# Substitutions in a minibinder against a YkcA/B-like C-terminal domain protein

The target was the putative mannosyltransferase YkcA/B-like C-terminal domain-containing protein from Actinomycetes.

Target sequence: MGGNASASSALTALLAKTTTTWAAATSGSQSAASLELATGKSVIAIGGFSGTDDAPTLAQFREWVAEGKIAYYISGGQSGGGAGGNSSAASQIQSWVAANFTATTVGNTTVYELVS

Starting binder sequence: SNMTIKEVVEEAFEKILSGPYEFKGEELSPGDLMRELAKAYRESKNDKEKYKTYVKEIEPNFKHPKYQEVIKFLFKRIDEL

A model of the two together, with the target as the first chain:
Amino acid sequence: MGGNASASSALTALLAKTTTTWAAATSGSQSAASLELATGKSVIAIGGFSGTDDAPTLAQFREWVAEGKIAYYISGGQSGGGAGGNSSAASQIQSWVAANFTATTVGNTTVYELVS
Amino acid sequence: SNMTIKEVVEEAFEKILSGPYEFKGEELSPGDLMRELAKAYRESKNDKEKYKTYVKEIEPNFKHPKYQEVIKFLFKRIDEL
Repeated sequence: MGGNASASSALTALLAKTTTTWAAATSGSQSAASLELATGKSVIAIGGFSGTDDAPTLAQFREWVAEGKIAYYISGGQSGGGAGGNSSAASQIQSWVAANFTATTVGNTTVYELVS
Repeated sequence: SNMTIKEVVEEAFEKILSGPYEFKGEELSPGDLMRELAKAYRESKNDKEKYKTYVKEIEPNFKHPKYQEVIKFLFKRIDEL
């Protein structure tokens, strides 16, 4: 990964094939922005546009998943999950996804497929 | 001559990430600007005039001088395509 925050070729190719409203959700606006630019797809920046605005709650996230609107959850390593402890929406979403979906590895990134 | 809008946006991303910033608590972050520029790129469908229009709509939200410098750079580079 050469120290670059950009997505791997494998991850980019995976997301570029999606047809859902959002190809993925991930923590952090920088990570989401890089994925959106690379793939041409929408990505949810968990934690929001202004840091708190438009961030999905766990309930809203679960609703979107149930509606088939989000193809993948991308574990961002740690900016979101570790920083907020156990009570933030980002932390709650990470825990819920880890408990309910199967992790796979795509280009050194942990990815959860949310649609069947 | 053969640069794309996407490549210009990638250059803008590098500029956003390269500088030191000083932020007040509720001020939008460098990542927020990056995400809005990527969204504008996606919605523009590779039409440079549409891209510029979308960026003009988000510009007022990004008042920090560094953001304005990047947006100005972006417009200049898009006009050169």

All structures and binding effects described here were inferred by computation, and none was observed in an experiment.

## 1. L17F

L17F was predicted to destabilize the complex severely relative to the starting design, which served as the first parent. Binder L17, in helix 1, had only grazed target Q30, and with phenylalanine there the binder could not be placed reliably. Such a light contact did little to explain the loss, though the larger ring may have disturbed the binder's own packing. The substitution was dropped.

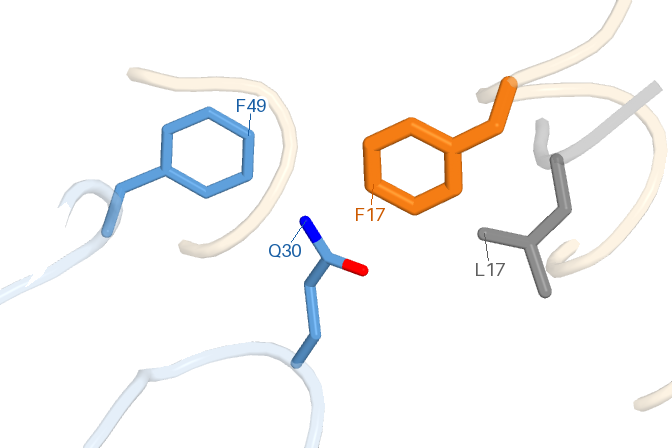
L17F near target Q30 and F49, with the old side chain in gray, the new one in orange and target residues in blue. Throughout, dashed lines are the polar contacts of just the one model drawn; the text goes by what most predictions agree on, which may be fewer bonds.

## 2. K6R, G31M and M34S

With K6R, G31M and M34S together, the modelled interface deteriorated sharply. In the parent, K6 of helix 1 lay against target L37, while in helix 2 G31 brushed target S29 and Q30 and M34 rested on Q30. The variant had no dependable binding mode. Methionine could have crowded the space left by glycine, and serine offered less surface than M34, but the effects could not be separated. None was kept.

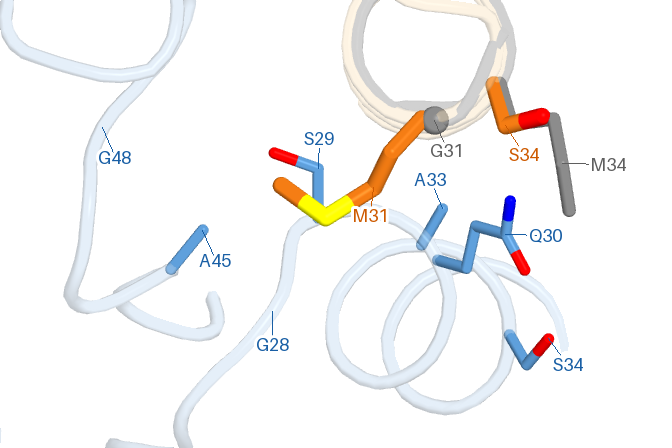
G31M and M34S overlaid on the parent's pose, near target S29, Q30 and A33.

## 3. Y41N

Y41N was expected to hurt binding badly. The ring of binder Y41, in helix 2, had leaned on L37 of the target helix, and the variant's position on the target was uncertain. Asparagine is smaller and more polar, so the loss of nonpolar cover for L37 may have mattered in this parent. The starting design was retained.

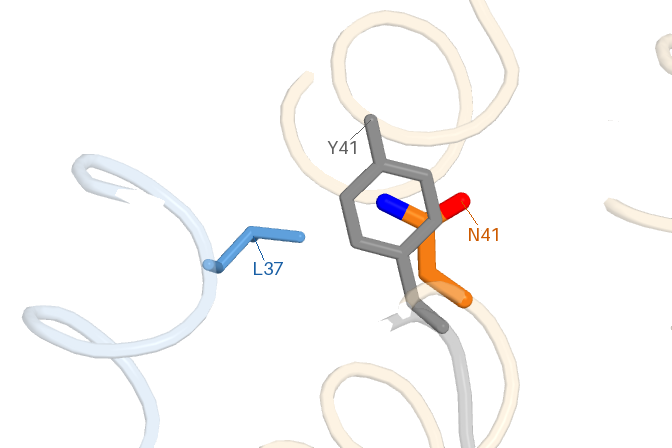
Y41N beside target L37.

## 4. L17N, L28I and M34H

Combining L17N, L28I and M34H was predicted to destabilize the complex greatly. Binder L17 and M34 had both been near target Q30, and L28, in the loop before helix 2, had met target F49. No trustworthy arrangement emerged for the variant. Two nonpolar side chains had become polar and a third had changed its branching, so no single cause could be assigned. The parent was unchanged.

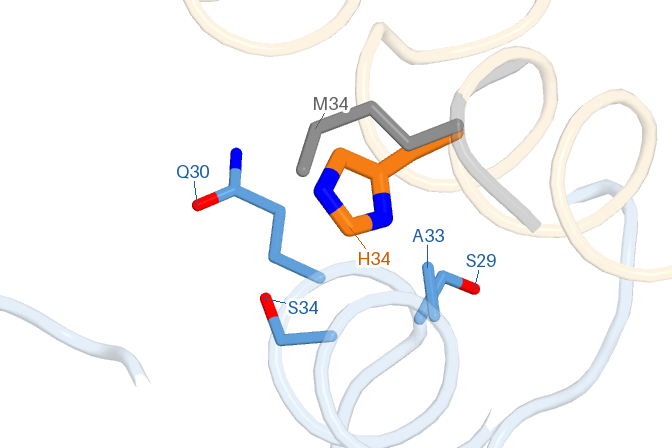
M34H overlaid on the parent's pose, near target Q30, A33 and S34.

## 5. P20E

The modelled interface improved with P20E. Binder position 20 lay in the loop after helix 1, and neither proline nor glutamate made a lasting contact with the target, so the contacts did not explain the gain. Removing proline frees the backbone and glutamate adds a negative charge, either of which might have acted indirectly. This variant became the parent.

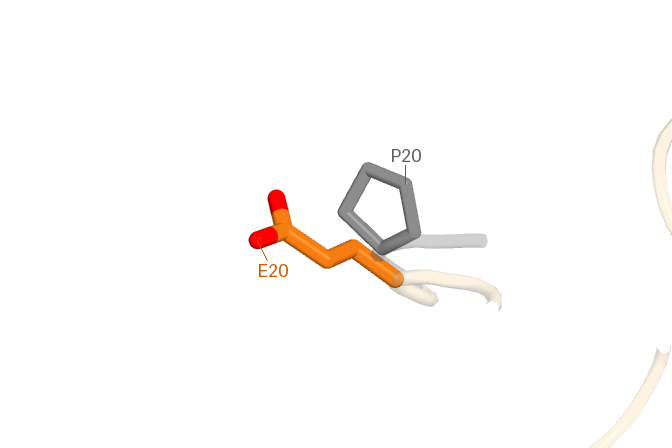
P20E, with no target residue close enough to be drawn.

## 6. M34F

A large loss of predicted stability followed M34F. Binder M34 had fitted against Q30 and A33 on the target helix, whereas the phenylalanine variant found no convincing placement. Both residues are hydrophobic, which suggested that shape mattered here: methionine can bend along a surface in ways that a rigid ring cannot. Methionine stayed.

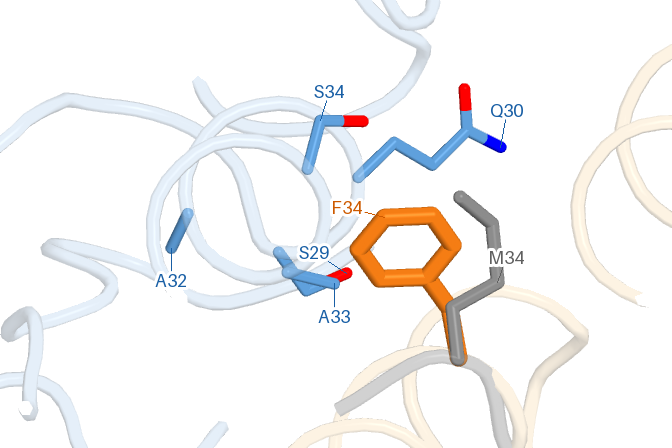
M34F overlaid on the parent's pose, near target Q30 and A33.

## 7. K6N

K6N was expected to hurt binding. In this parent, binder K6 lay along target L37 and donated a hydrogen bond to the backbone of target A38. Asparagine still touched L37, but its hydrogen bond went to the backbone of L37 instead. The shorter, neutral side chain probably lacked the reach and nonpolar length that lysine brought to this end of the target helix. It was not carried forward.

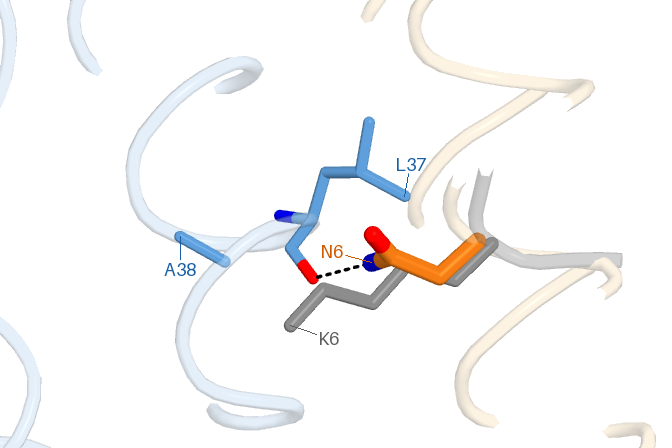
K6N beside target L37 and A38.

## 8. M34K

The modelled interface deteriorated with M34K. Like methionine, the binder's new lysine rested on target Q30, and it also formed a hydrogen bond to that residue, but the contact with target A33 disappeared. The added bond apparently did not repay the loss of nonpolar contact. Together with M34F, this suggested a preference for a side chain that was both flexible and uncharged. The parent kept M34.

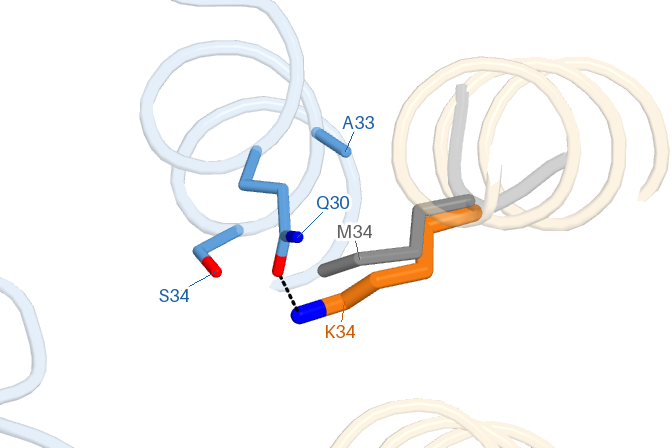
M34K beside target Q30, A33 and S34.

## 9. A38L

A38L was predicted to destabilize the complex severely. Binder A38, in helix 2, had sat directly against target E36 and L37, and with leucine the model no longer settled on a credible complex. Where an alanine methyl group already reaches the partner, a longer side chain can push the two helices apart, and this was the likely problem. The substitution was discarded.

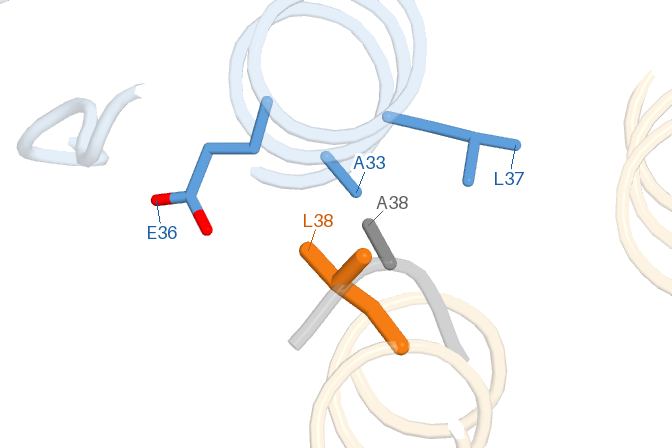
A38L beside target A33, E36 and L37.

## 10. F13A, L17A and P30L

The set F13A, L17A and P30L was expected to hurt binding greatly. In helix 1 of the parent, F13 covered target A33 and L37 and L17 met target Q30, while P30, at the start of helix 2, only skimmed Q30. The variant could not be docked with confidence. The two alanines removed much hydrophobic surface, a plausible cause, although the proline replacement could also have contributed. All three were dropped.

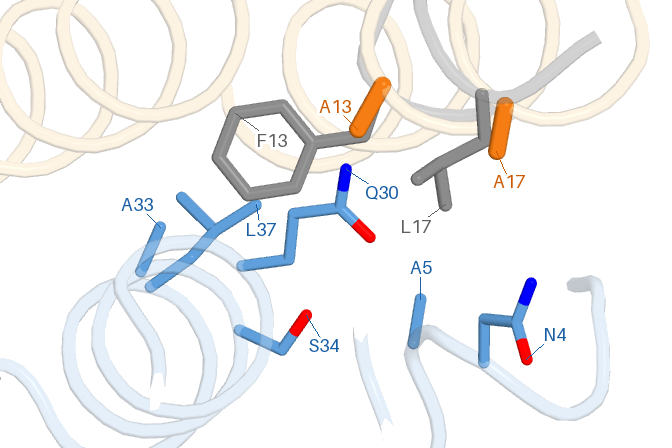
F13A and L17A overlaid on the parent's pose, near target Q30, A33 and L37.

## 11. E14F, P30R and R35K

Under E14F, P30R and R35K, the modelled interface deteriorated drastically. Binder E14, in helix 1, had touched the target's first residue, M1, and P30 had been at the fringe of target Q30. Binder R35, in helix 2, had lain against target S29, A33 and A45, with a hydrogen bond to the V43 backbone and a salt bridge to D54. The variant gave no reliable geometry to show which of these changes mattered, and the parent stood.

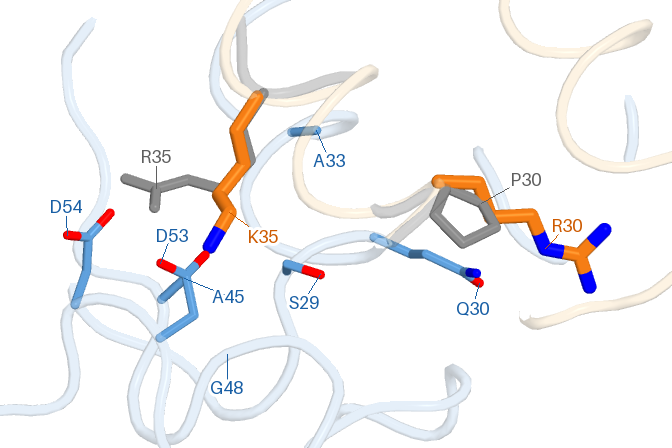
R35K and P30R overlaid on the parent's pose, near target S29, Q30, A45 and D54.

## 12. R35L

R35L was predicted to stabilize the complex. The binder gave up the arginine's salt bridge to target D54, its hydrogen bond to the V43 backbone and its contact with A45. Leucine instead nestled against target S29, A32 and A33, and binder D32 gained a backbone hydrogen bond to S29.

These small target residues seemed to suit a compact hydrophobic partner, which may have let helix 2 seat more closely. A charged group pays to shed water on binding, so the arginine's polar bonds may have been worth less than they appeared. The variant became the parent.

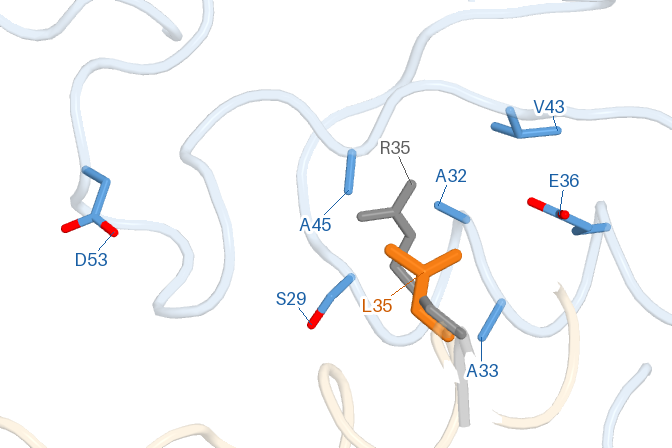
R35L beside target S29, A32, A33 and V43.

## 13. E36A, K39R and Y41N

E36A, K39R and Y41N, all in helix 2, were together expected to help binding. Binder E36 had made no persistent target contact, whereas alanine there touched target F49. Binder K39 had scarcely reached target E36, but arginine formed a salt bridge with it. Binder N41 remained against target L37, as tyrosine had been.

The new nonpolar contact and charge pair were plausible sources of the gain, though neither was tested alone. Y41N had been very damaging by itself in variant 3, so its effect seemed to depend on the surrounding sequence, and it may simply have been tolerated here. All three passed into the new parent.

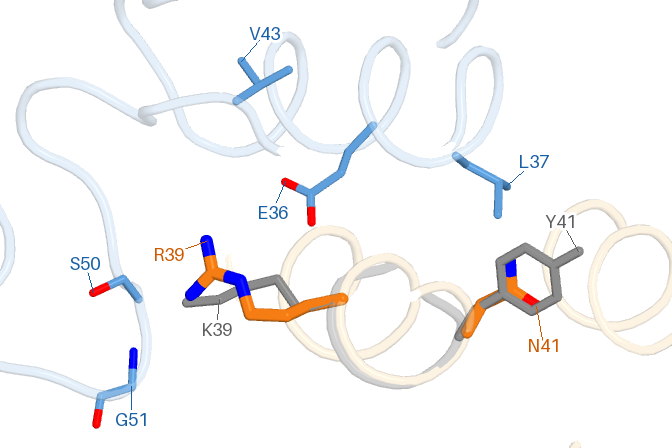
K39R and Y41N near target E36 and L37, with the old binder overlaid on the new pose.

## 14. D32Y

D32Y was predicted to destabilize the complex. Binder D32, early in helix 2, had hydrogen-bonded to target S29 through both backbone and side chain while lying against target F49. Tyrosine made only glancing contact with either residue, and the backbone hydrogen bond from binder G31 to S29 was lost too. The bulky ring probably displaced a polar network that needed close approach. Aspartate was retained.

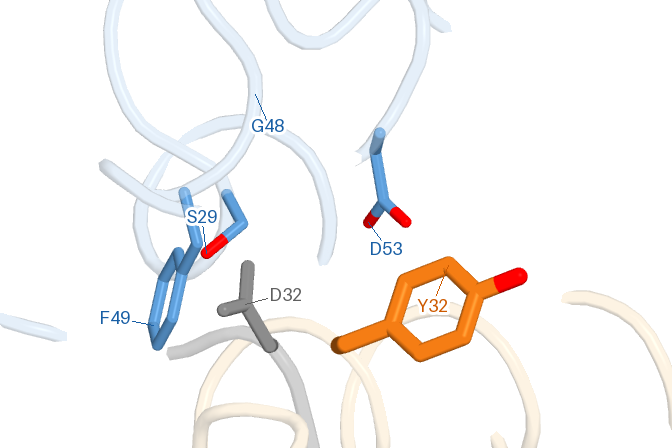
D32Y beside target S29 and F49.

## 15. A38K

With A38K, the modelled interface deteriorated severely. In this parent, binder A38 was tucked against target A33 and L37, and the lysine variant had no well-defined position on the target. Lysine added both length and charge at a snug, nonpolar spot. As with leucine, lack of room was the simplest inference, and the parent was kept.

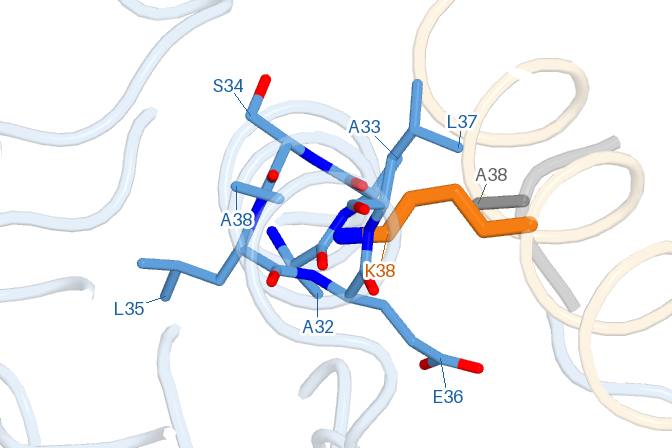
A38K overlaid on the parent's pose, near target A33, E36 and L37.

## 16. A38Y

A38Y was expected to hurt binding heavily. Replacing the binder methyl group that faced target A33 and L37 with an aromatic ring again left the binding mode unresolved. Aliphatic, charged and aromatic replacements had now all fared alike, pointing to size as the shared problem. Alanine stayed.

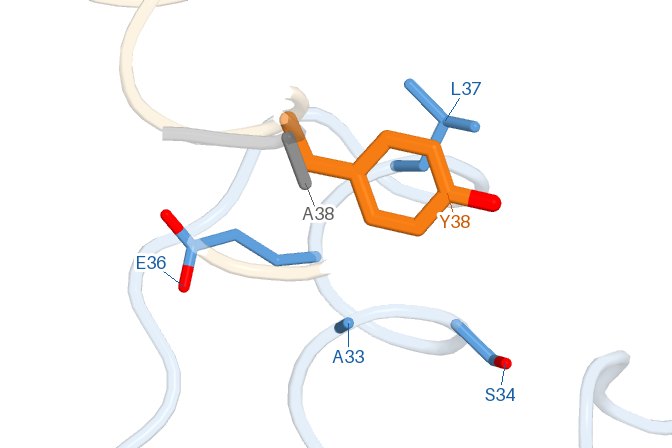
A38Y overlaid on the parent's pose, near target A33 and L37.

## 17. R42A

The complex was predicted to be destabilized by R42A. Binder R42, late in helix 2, had formed a salt bridge with target E36, extended along the target loop of G40, K41 and S42, and hydrogen-bonded to S42. Alanine retained only the G40 contact. Arginine's length and charged tip apparently served to link the target's helix and loop, so it was kept.

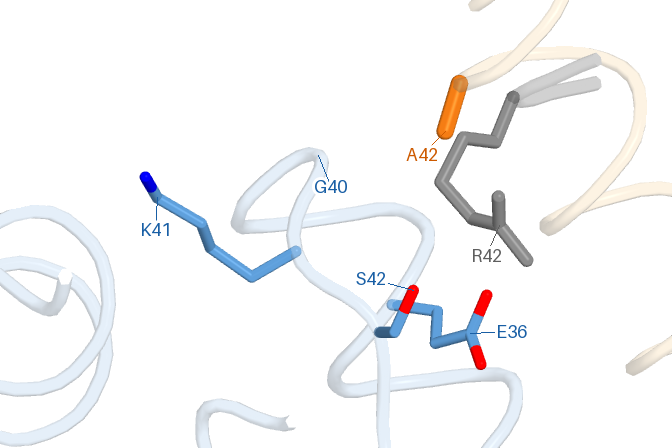
R42A beside target E36, G40, K41 and S42.

## 18. F23L, N46G and T53A

F23L, N46G and T53A left the modelled interface essentially unchanged. Binder positions 23 and 46 lay in loops and position 53 in helix 3, and none engaged the target consistently before or after substitution. That fitted the neutral result, and the set was not adopted.

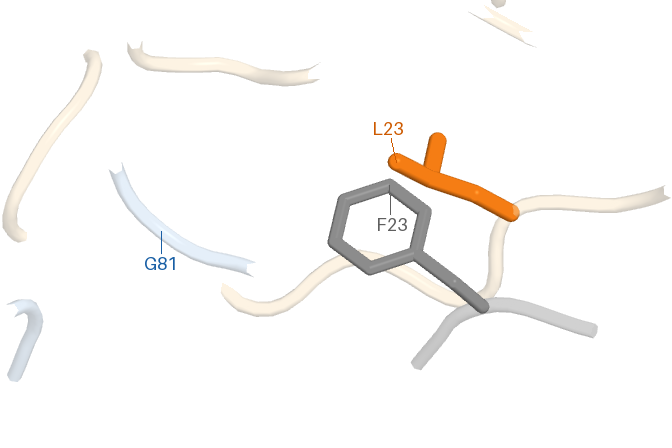
F23L near target G81.

## 19. E26P

E26P was expected neither to help nor to hurt appreciably. Binder position 26, in the loop before helix 2, made no sustained target contact as either residue. The loop seemed to accept the stiffer, uncharged proline without benefit, and the parent remained in place.

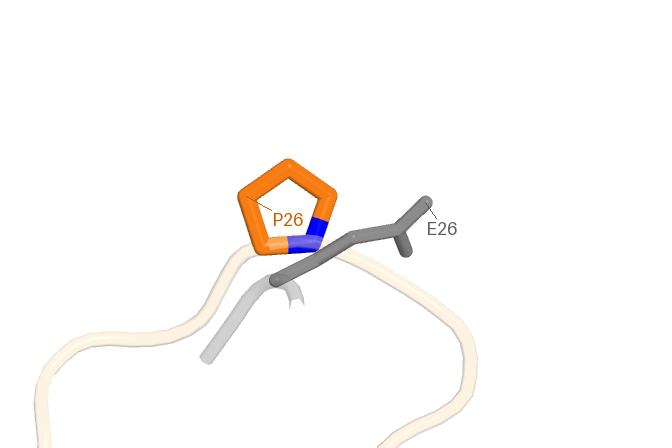
E26P, with no target residue near enough to be shown.

## The final design and what the predictions favored

The best design was variant 13, carrying P20E, R35L, E36A, K39R and Y41N. Its interface was modelled with confidence, and it was predicted to bind far better than the starting design.

Final binder sequence: SNMTIKEVVEEAFEKILSGEYEFKGEELSPGDLMLALARANRESKNDKEKYKTYVKEIEPNFKHPKYQEVIKFLFKRIDEL

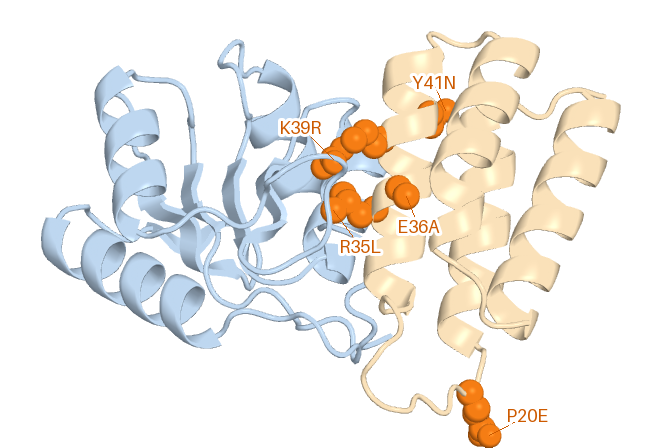
The final complex, with the target in pale blue, the binder in pale orange and side chains that differ from the start as orange spheres.

The predictions favored a close, largely nonpolar fit along the target helix. Binder K6, V9 and F13 gathered around target L37, with F13 also covering A33. Lysine did better than asparagine at binder position 6, flexible and uncharged methionine did best at 34 beside target Q30, and leucine outdid arginine at 35 against target S29, A32 and A33. Binder position 38 called for a side chain as small as alanine.

Polar contacts flanked this patch. At one end, binder G31 and D32 hydrogen-bonded to target S29, while D32 and binder A36 met target F49. At the other, binder R39 and R42 paired with target E36, and R42 also bonded to target S42. Support for the binder's A36, R39 and N41 came only as a group.

The models argued against bulk at binder positions 32 and 38, phenylalanine at 17 or 34, lysine at 34, truncating R42, and introducing Y41N alone into the starting sequence. Overall, they favored small or pliable side chains where the helices met, with long, positively charged ones reaching for target E36.